Nanobody variants against Reyvirus DNA primase

The target was DNA primase from Reyvirus, possibly a single domain of it: MKVWAAAVVNNGGDHYVFVSLNKEGIREQILEMARNECDDRAYFEKYYADDYLDYDDYLVDQYLIQAHEEIDL

The starting nanobody, numbered sequentially like the target, was: QVQLVESGGGLVQAGGSLRLSCAASGFDVDVWRMEWYRQAPGKEREGVALITPFGHGTRYADSVKGRFTISRDNAKNTVYLQMNSLKPEDTAVYYCNVRGRTRGGYRGDYWGQGTQVTVSA

Predicted structure:
Amino acid sequence: MKVWAAAVVNNGGDHYVFVSLNKEGIREQILEMARNECDDRAYFEKYYADDYLDYDDYLVDQYLIQAHEEIDL
Amino acid sequence: QVQLVESGGGLVQAGGSLRLSCAASGFDVDVWRMEWYRQAPGKEREGVALITPFGHGTRYADSVKGRFTISRDNAKNTVYLQMNSLKPEDTAVYYCNVRGRTRGGYRGDYWGQGTQVTVSA
Repeated sequence: MKVWAAAVVNNGGDHYVFVSLNKEGIREQILEMARNECDDRAYFEKYYADDYLDYDDYLVDQYLIQAHEEIDL
Repeated sequence: QVQLVESGGGLVQAGGSLRLSCAASGFDVDVWRMEWYRQAPGKEREGVALITPFGHGTRYADSVKGRFTISRDNAKNTVYLQMNSLKPEDTAVYYCNVRGRTRGGYRGDYWGQGTQVTVSA
């Protein structure tokens, strides 16, 4: 069985490992964390709107350190 | 340790197609935001295409929309730029790039050496 594992850092500088059966699950876990603590929307619209598809992609890129697919658990 | 190596450039007639490759090492291309840039002689470097983490979305400069497609092959750890309906104005050195910042710090700013694309009339 293969899973995705991601190293993530929050606003306070704390590191987490998220695990999911697919990369969409990693993305959703990151977004759930980020939405509970981060309110960068006005800043994103002013400075980064052209660098990302949307605010959610911006948030993912701010929190994600790295990720990879593990072969077997 | 992050390295990016572009290839696939060359001389092509207007209306033709090329596919550029950016072979990456030191990170997984699927997970980081990656871009293609280009620089024509006497002009500033400009963004051409980007792909967001996990391939969730793509974005293109207006001048290439509908003609260029960014994609990746995770098994080869490689990002591609498919360029169709090429015009002389697309003549430039093309670069791939990864950069970014996390809440824990700056990820880095890495560029390949570039690959020349020349489109003849």

No binding was measured; every structure and outcome here is a prediction.

The first variant combined T52K and R101T. The binder's T52 had hydrogen-bonded to and rested against target D57, while R101 only grazed target D61 and Q62. The pair likely made a looser binder than the starting design. No reliable pose emerged, so the cause stayed unclear, although a long lysine may have fitted poorly in the space of a threonine.

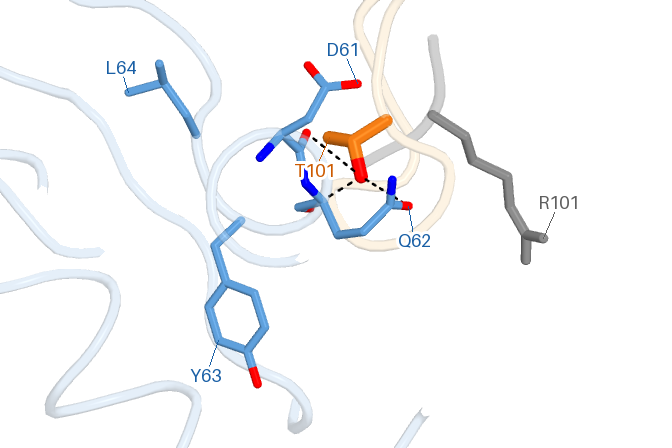
R101T near target D61, Q62, Y63 and L64, with the old side chain gray, the new one orange and target residues blue. Here and below, any dashes link polar atoms that lie close in one sampled model; the text follows the consensus of the predictions, so the two can differ.

R103Y came with G104N. In CDR3, R103 had formed a salt bridge with target D40, hydrogen-bonded to N11 and the Q62 backbone, and lain against V9, N10, N11 and Y63. G104 just brushed target V9. For predicted binding, the substitutions were inconsequential, and the starting design remained the current lead. The pose was uncertain, so this only hinted that the arginine was dispensable.

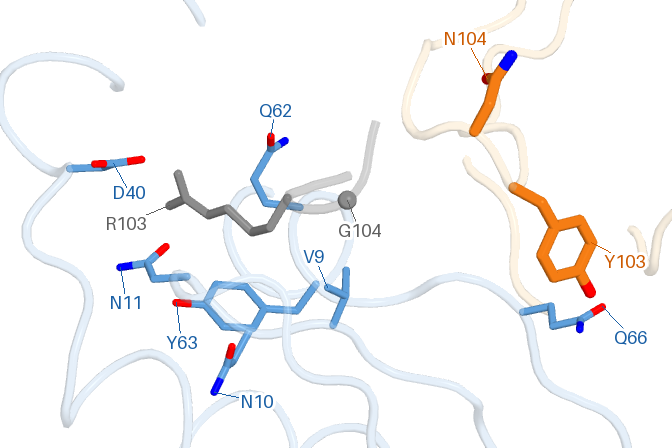
R103Y and G104N, with the designs superimposed, near target V9, N10, N11, D40, Q62 and Y63.

D28A was paired with F54Y. The binder's D28 had skimmed target W4, A67 and H68, whereas F54 sat against W4, K23, I26, L64 and A67. Against the current lead, the variant likely lost on binding. It could not be placed with confidence, but a hydroxyl may have been unwelcome in the largely nonpolar surroundings of F54.

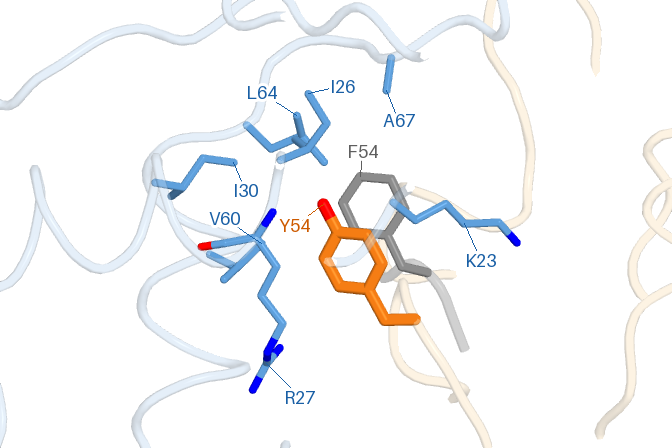
F54Y among target K23, I26, R27, I30, V60, L64 and A67.

G100A and G104S replaced two CDR3 glycines, the first without a stable target contact and the second at the edge of target V9. The combination was predicted to be unfavorable for binding. The model gave no dependable pose, and the sparse original contacts did not explain the loss.

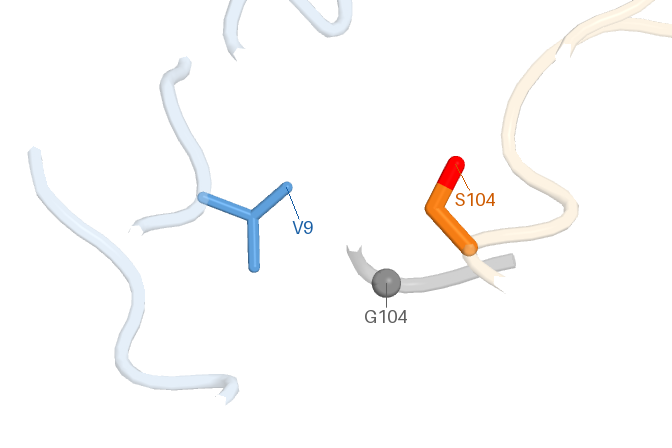
G104S beside target V9.

D28T and G104W changed binder residues that had only light contacts, D28 with target W4, A67 and H68, and G104 with target V9. The variant's predicted affinity increased, and it became the current lead. T28 settled against target W4, while W104 hydrogen-bonded to the target's V9 backbone and lay across N10, N11, C38, Q62 and Y63. The broad indole plausibly covered surface that glycine had left open, although T28 may have contributed and contacts also shifted in CDR1 and CDR2.

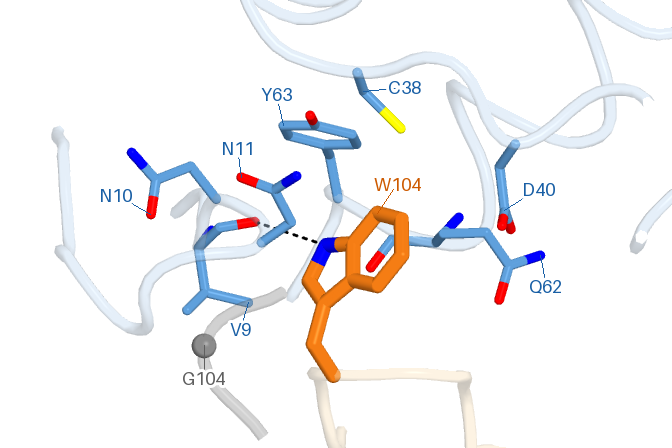
G104W, with the designs superimposed, among target V9, N10, N11, C38, D40, Q62 and Y63.

T52A and P53F altered neighbors in CDR2. The binder's T52 had touched target Y52, L53 and D57, hydrogen-bonding to D57, and P53 had rested on target Y52 and D61. The binder was now predicted to bind much more readily, and both substitutions entered the current lead. A52 touched target L53, while F53 lay against target V60, D61 and L64 and made a backbone hydrogen bond to D57. Unlike proline, phenylalanine has a backbone NH to donate, and its ring can cover nonpolar surface. These gains probably outweighed the lost threonine bond, though neither substitution was tested alone.

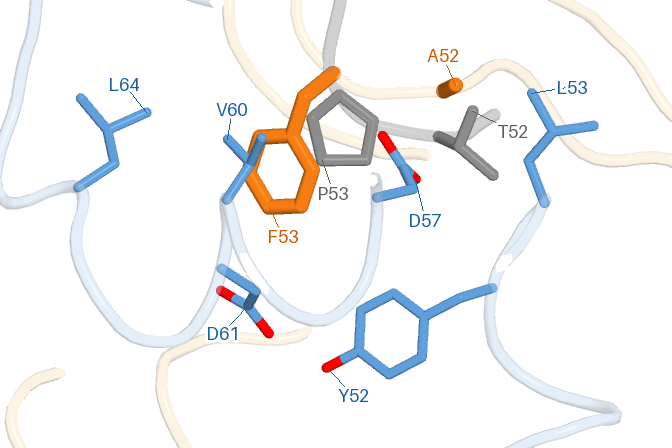
T52A and P53F near target Y52, L53, D57, V60, D61 and L64.

D30Q was combined with F54W. The binder's D30 had leaned on target W4 and formed a salt bridge with K23, and F54 had nestled among target K23, I26, R27, L64 and A67. The pair likely made a much looser binder than the current lead. With no trustworthy pose, both the missing charge and crowding by the larger ring were possible causes.

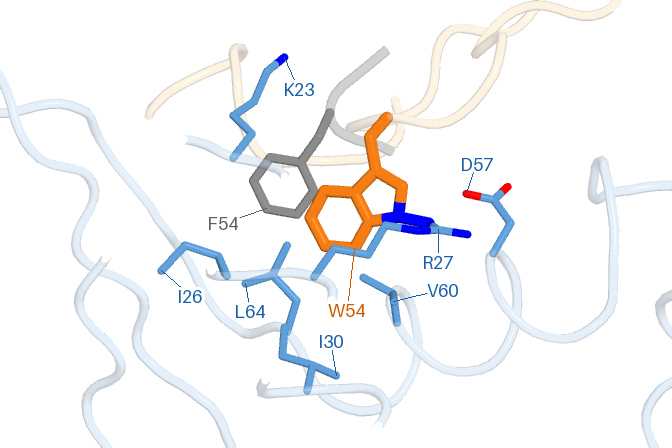
F54W among target K23, I26, R27, I30, D57, V60 and L64.

D30I and L50K replaced the same aspartate, beside target W4 and K23, and a binder leucine that lay against target Y52 and L53. For predicted binding, this was very harmful, and the pose was unresolved. Isoleucine could not keep the salt bridge, and lysine would have brought charge to a hydrophobic contact, so either may have been costly.

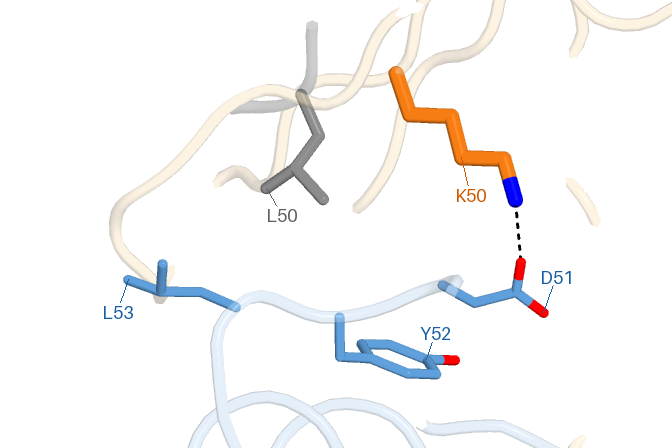
L50K near target D51, Y52 and L53.

F54W was next paired with R103N. The binder's F54 had occupied the site lined by target K23, I26, R27, L64 and A67, and R103 had bridged to target D40. The variant likely lost to the current lead by a wide margin and had no convincing pose. Two large losses with different partners cast suspicion on tryptophan at position 54, without isolating it.

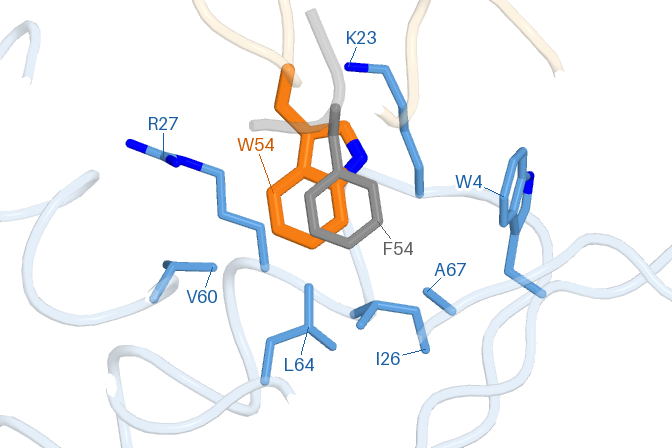
F54W among target W4, K23, I26, R27, V60, L64 and A67.

R101L and R103A removed two CDR3 arginines. R101 had brushed target D61, Q62 and L64, and R103 had held the salt bridge to target D40. Together the substitutions were predicted to be neutral for binding, and the current lead was kept. L101 still grazed target D61 and Q62, while A103 made no lasting contact. The D40 bridge apparently added little in this design, as is common for exposed charge pairs.

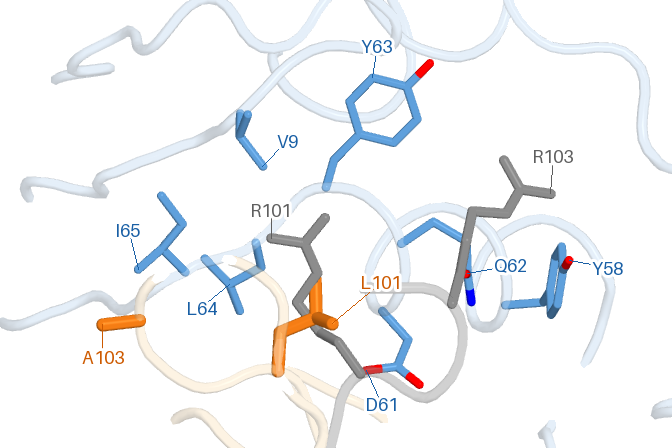
R101L and R103A near target V9, Y58, D61, Q62, Y63, L64 and I65.

L50I came with F53M. The binder's L50 had rested on target Y52 and L53, and F53 on target V60, D61 and L64, with a backbone bond to D57. Predicted affinity decreased sharply. M53 kept the phenylalanine's contacts, but I50 only skimmed target D50, D51 and Y52, and the binder's H56 lost its hydrogen bond to target R27. Shape probably mattered as well as hydrophobicity, since isoleucine branches closer to the backbone and methionine lacks a rigid, flat face.

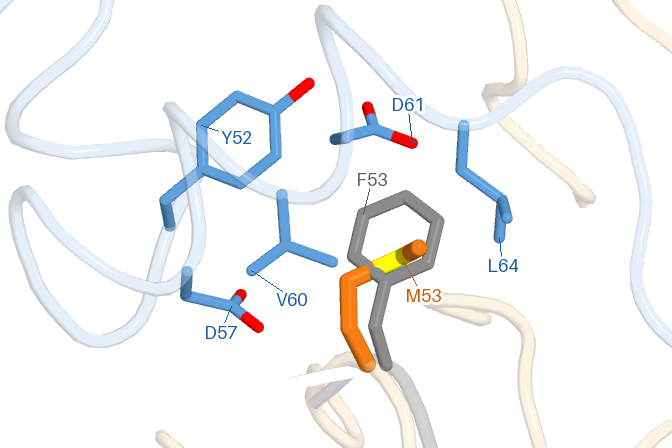
F53M near target Y52, D57, V60, D61 and L64.

R99V was combined with W104Q. The binder's R99 had formed a salt bridge with target D51, while W104, in the current lead's model, touched target N10 and N11 only lightly. The binder was now expected to bind far less readily. No firm pose was found, so the lost charge pair and the lost aromatic surface could not be told apart as causes.

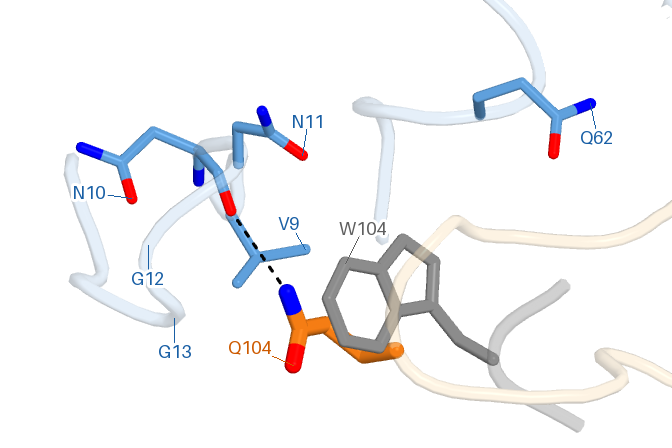
W104Q near target V9, N10, N11, G12, G13 and Q62.

V31F and R107L changed a binder valine lying against target W4 and A67 and an arginine that hydrogen-bonded to the target backbone at L64 and I65. They likely made a looser binder than the current lead. F31 touched target Q66 and A67 but no longer W4, and L107 had no persistent contact. A leucine side chain cannot donate hydrogen bonds, and the larger ring at 31 apparently did not compensate.

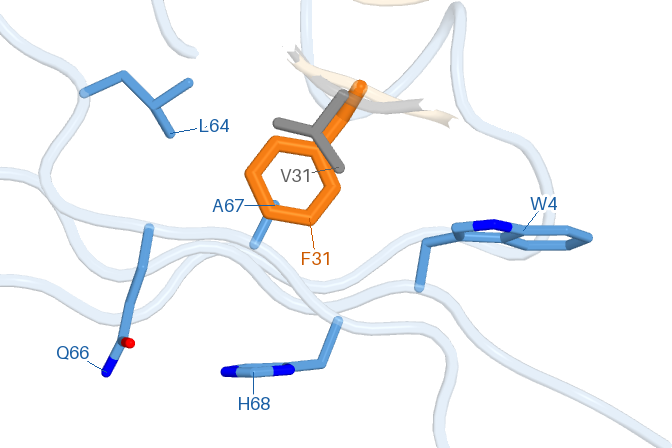
V31F near target W4, L64, Q66, A67 and H68.

D30L was paired with Y106W. The binder's D30 had touched target W4 and paired with K23, while Y106 just reached target V9. For predicted binding, the change was harmful. L30 lay against target W4 and K23 without a salt bridge, and W106 found no stable partner. Every variant that removed D30 had fared worse, suggesting that its charge was useful, though each carried a second substitution.

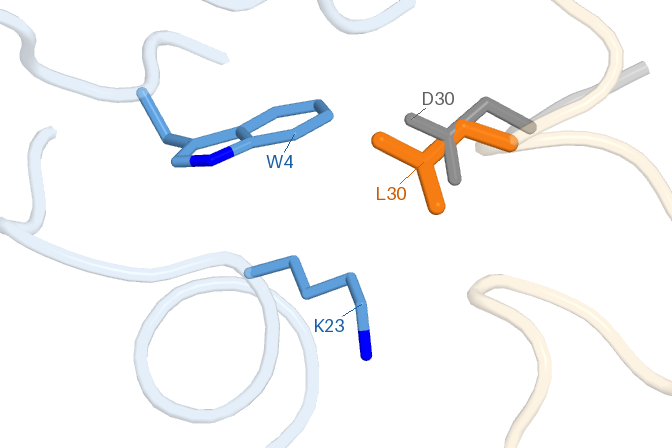
D30L beside target W4 and K23.

F53S came with R99K. The binder's F53 had covered target V60, D61 and L64 and bonded to D57 through its backbone, and R99 had paired with target D51. Against the current lead, the variant likely lost on binding. S53 kept the backbone bond but gave up the packing, and K99 only grazed target D51, Y52 and D61. Serine was probably too small for this surface, and lysine's charge alone did not preserve the salt bridge.

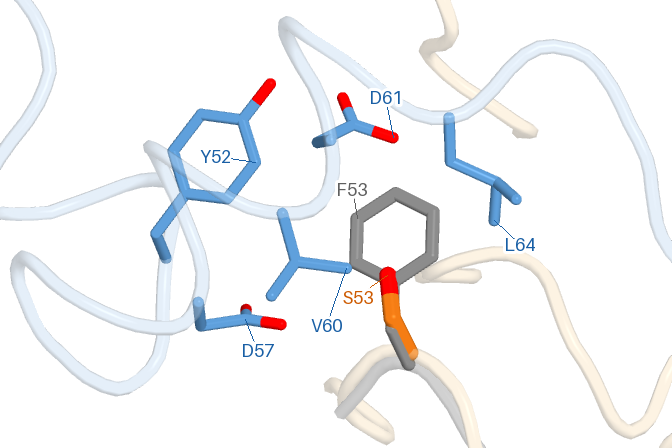
F53S near target Y52, D57, V60, D61 and L64.

G100R and T102S changed CDR3 residues that were scarcely engaged: G100 brushed target D61, and T102 had no regular contact. The pair was predicted to be highly favorable for binding and was carried into the current lead. R100 formed a salt bridge with target D61 and hydrogen-bonded to the backbone of D61, L64 and I65, while S102 touched target Q62 and bonded to its backbone. The binder's R101 also gained contacts with target Y48 and D51, and R103 with target Y43. Arginine plausibly suited this cluster of carbonyl and carboxylate oxygens, and the loop as a whole seemed better seated, so the credit could not be divided.

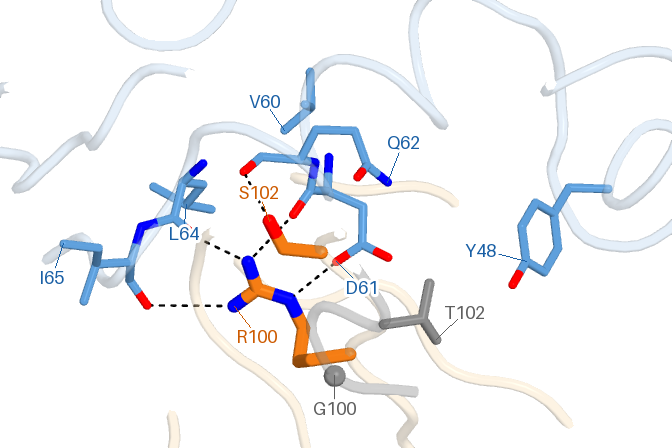
G100R and T102S near target Y48, V60, D61, Q62, L64 and I65.

F53Y was combined with R101Y. The binder's F53 had lain on target V60, D61 and L64. R101 now rested on target Y48, paired with D51 and made backbone bonds to D61 and Q62. Predicted affinity decreased. Y53 kept its predecessor's contacts and added a hydrogen bond to target D61, but Y101 retained only the backbone bonds. Position 101 had tolerated leucine while its arginine was barely engaged, so the loss may have reflected its new role.

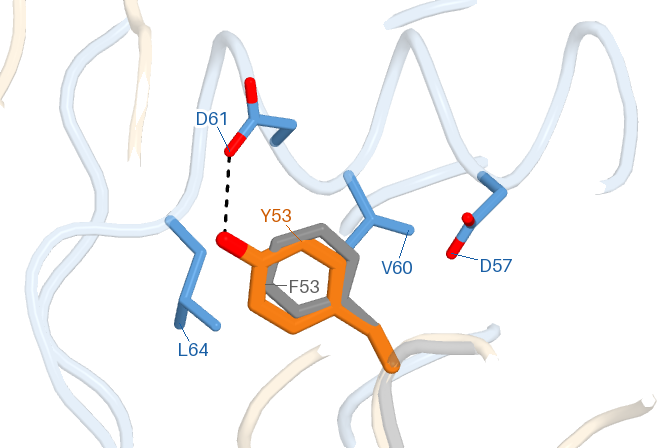
F53Y near target D57, V60, D61 and L64.

R103K came with Y106M. The binder's R103 had bridged to target D40, rested on Y43 and made a backbone bond to Q62, while Y106 skimmed target L64. The binder was now predicted to bind less readily. K103 kept the bridge and backbone bond but lost target Y43, and M106 touched target I65. The binder's R101, S102 and W104 also lost contacts, suggesting that the reseated loop depended on more than the charge at 103.

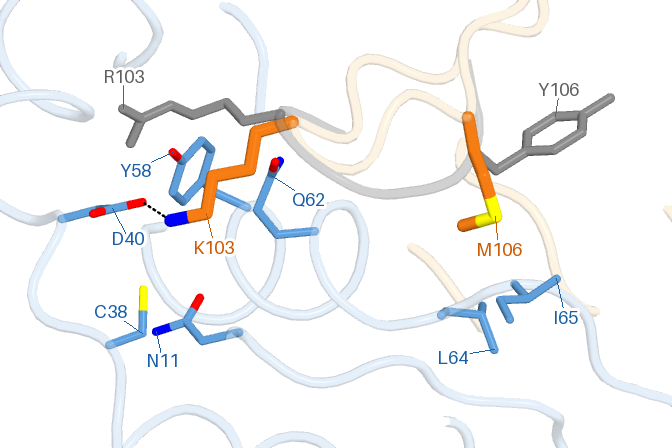
R103K and Y106M near target N11, C38, D40, Y58, Q62, L64 and I65.

The best design overall carried D28T, T52A, P53F, G100R, T102S and G104W. It had a confidently modelled interface and was predicted to bind far better than the starting nanobody. Its sequence was: QVQLVESGGGLVQAGGSLRLSCAASGFTVDVWRMEWYRQAPGKEREGVALIAFFGHGTRYADSVKGRFTISRDNAKNTVYLQMNSLKPEDTAVYYCNVRRRSRWGYRGDYWGQGTQVTVSA

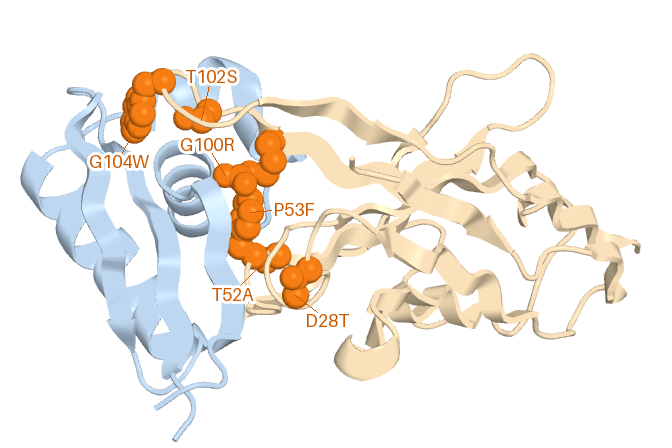
The whole final complex, with the target pale blue, the binder pale orange and side chains that differ from the start as orange spheres.

The predictions favored a binder that gripped the target's D57 to I65 stretch with both nonpolar packing and backbone hydrogen bonds. In CDR2, that meant phenylalanine at 53 over target V60 and L64, and phenylalanine at 54 against target I26, L64 and A67. Leucine at 50 and a small alanine at 52 met target L53. In CDR3, the preference was for arginine at 100 against target D61 and the nearby backbone, serine at 102 beside target Q62, and a broad tryptophan at 104 over target V9 to N11 and Y63. Complementary charges supported these contacts: binder D30 with target K23, and, once R100 and S102 were present, binder R101 with target D51 and R103 with target D40.

The predictions argued against enlarging F54, replacing F53 with a smaller or more flexible side chain, altering L50, or removing the charge at 30. Variants that swapped arginine for lysine at 99 or 103 also fared worse. Since all substitutions came in pairs, these preferences were best supported where several variants agreed, as at binder positions 30, 53 and 54.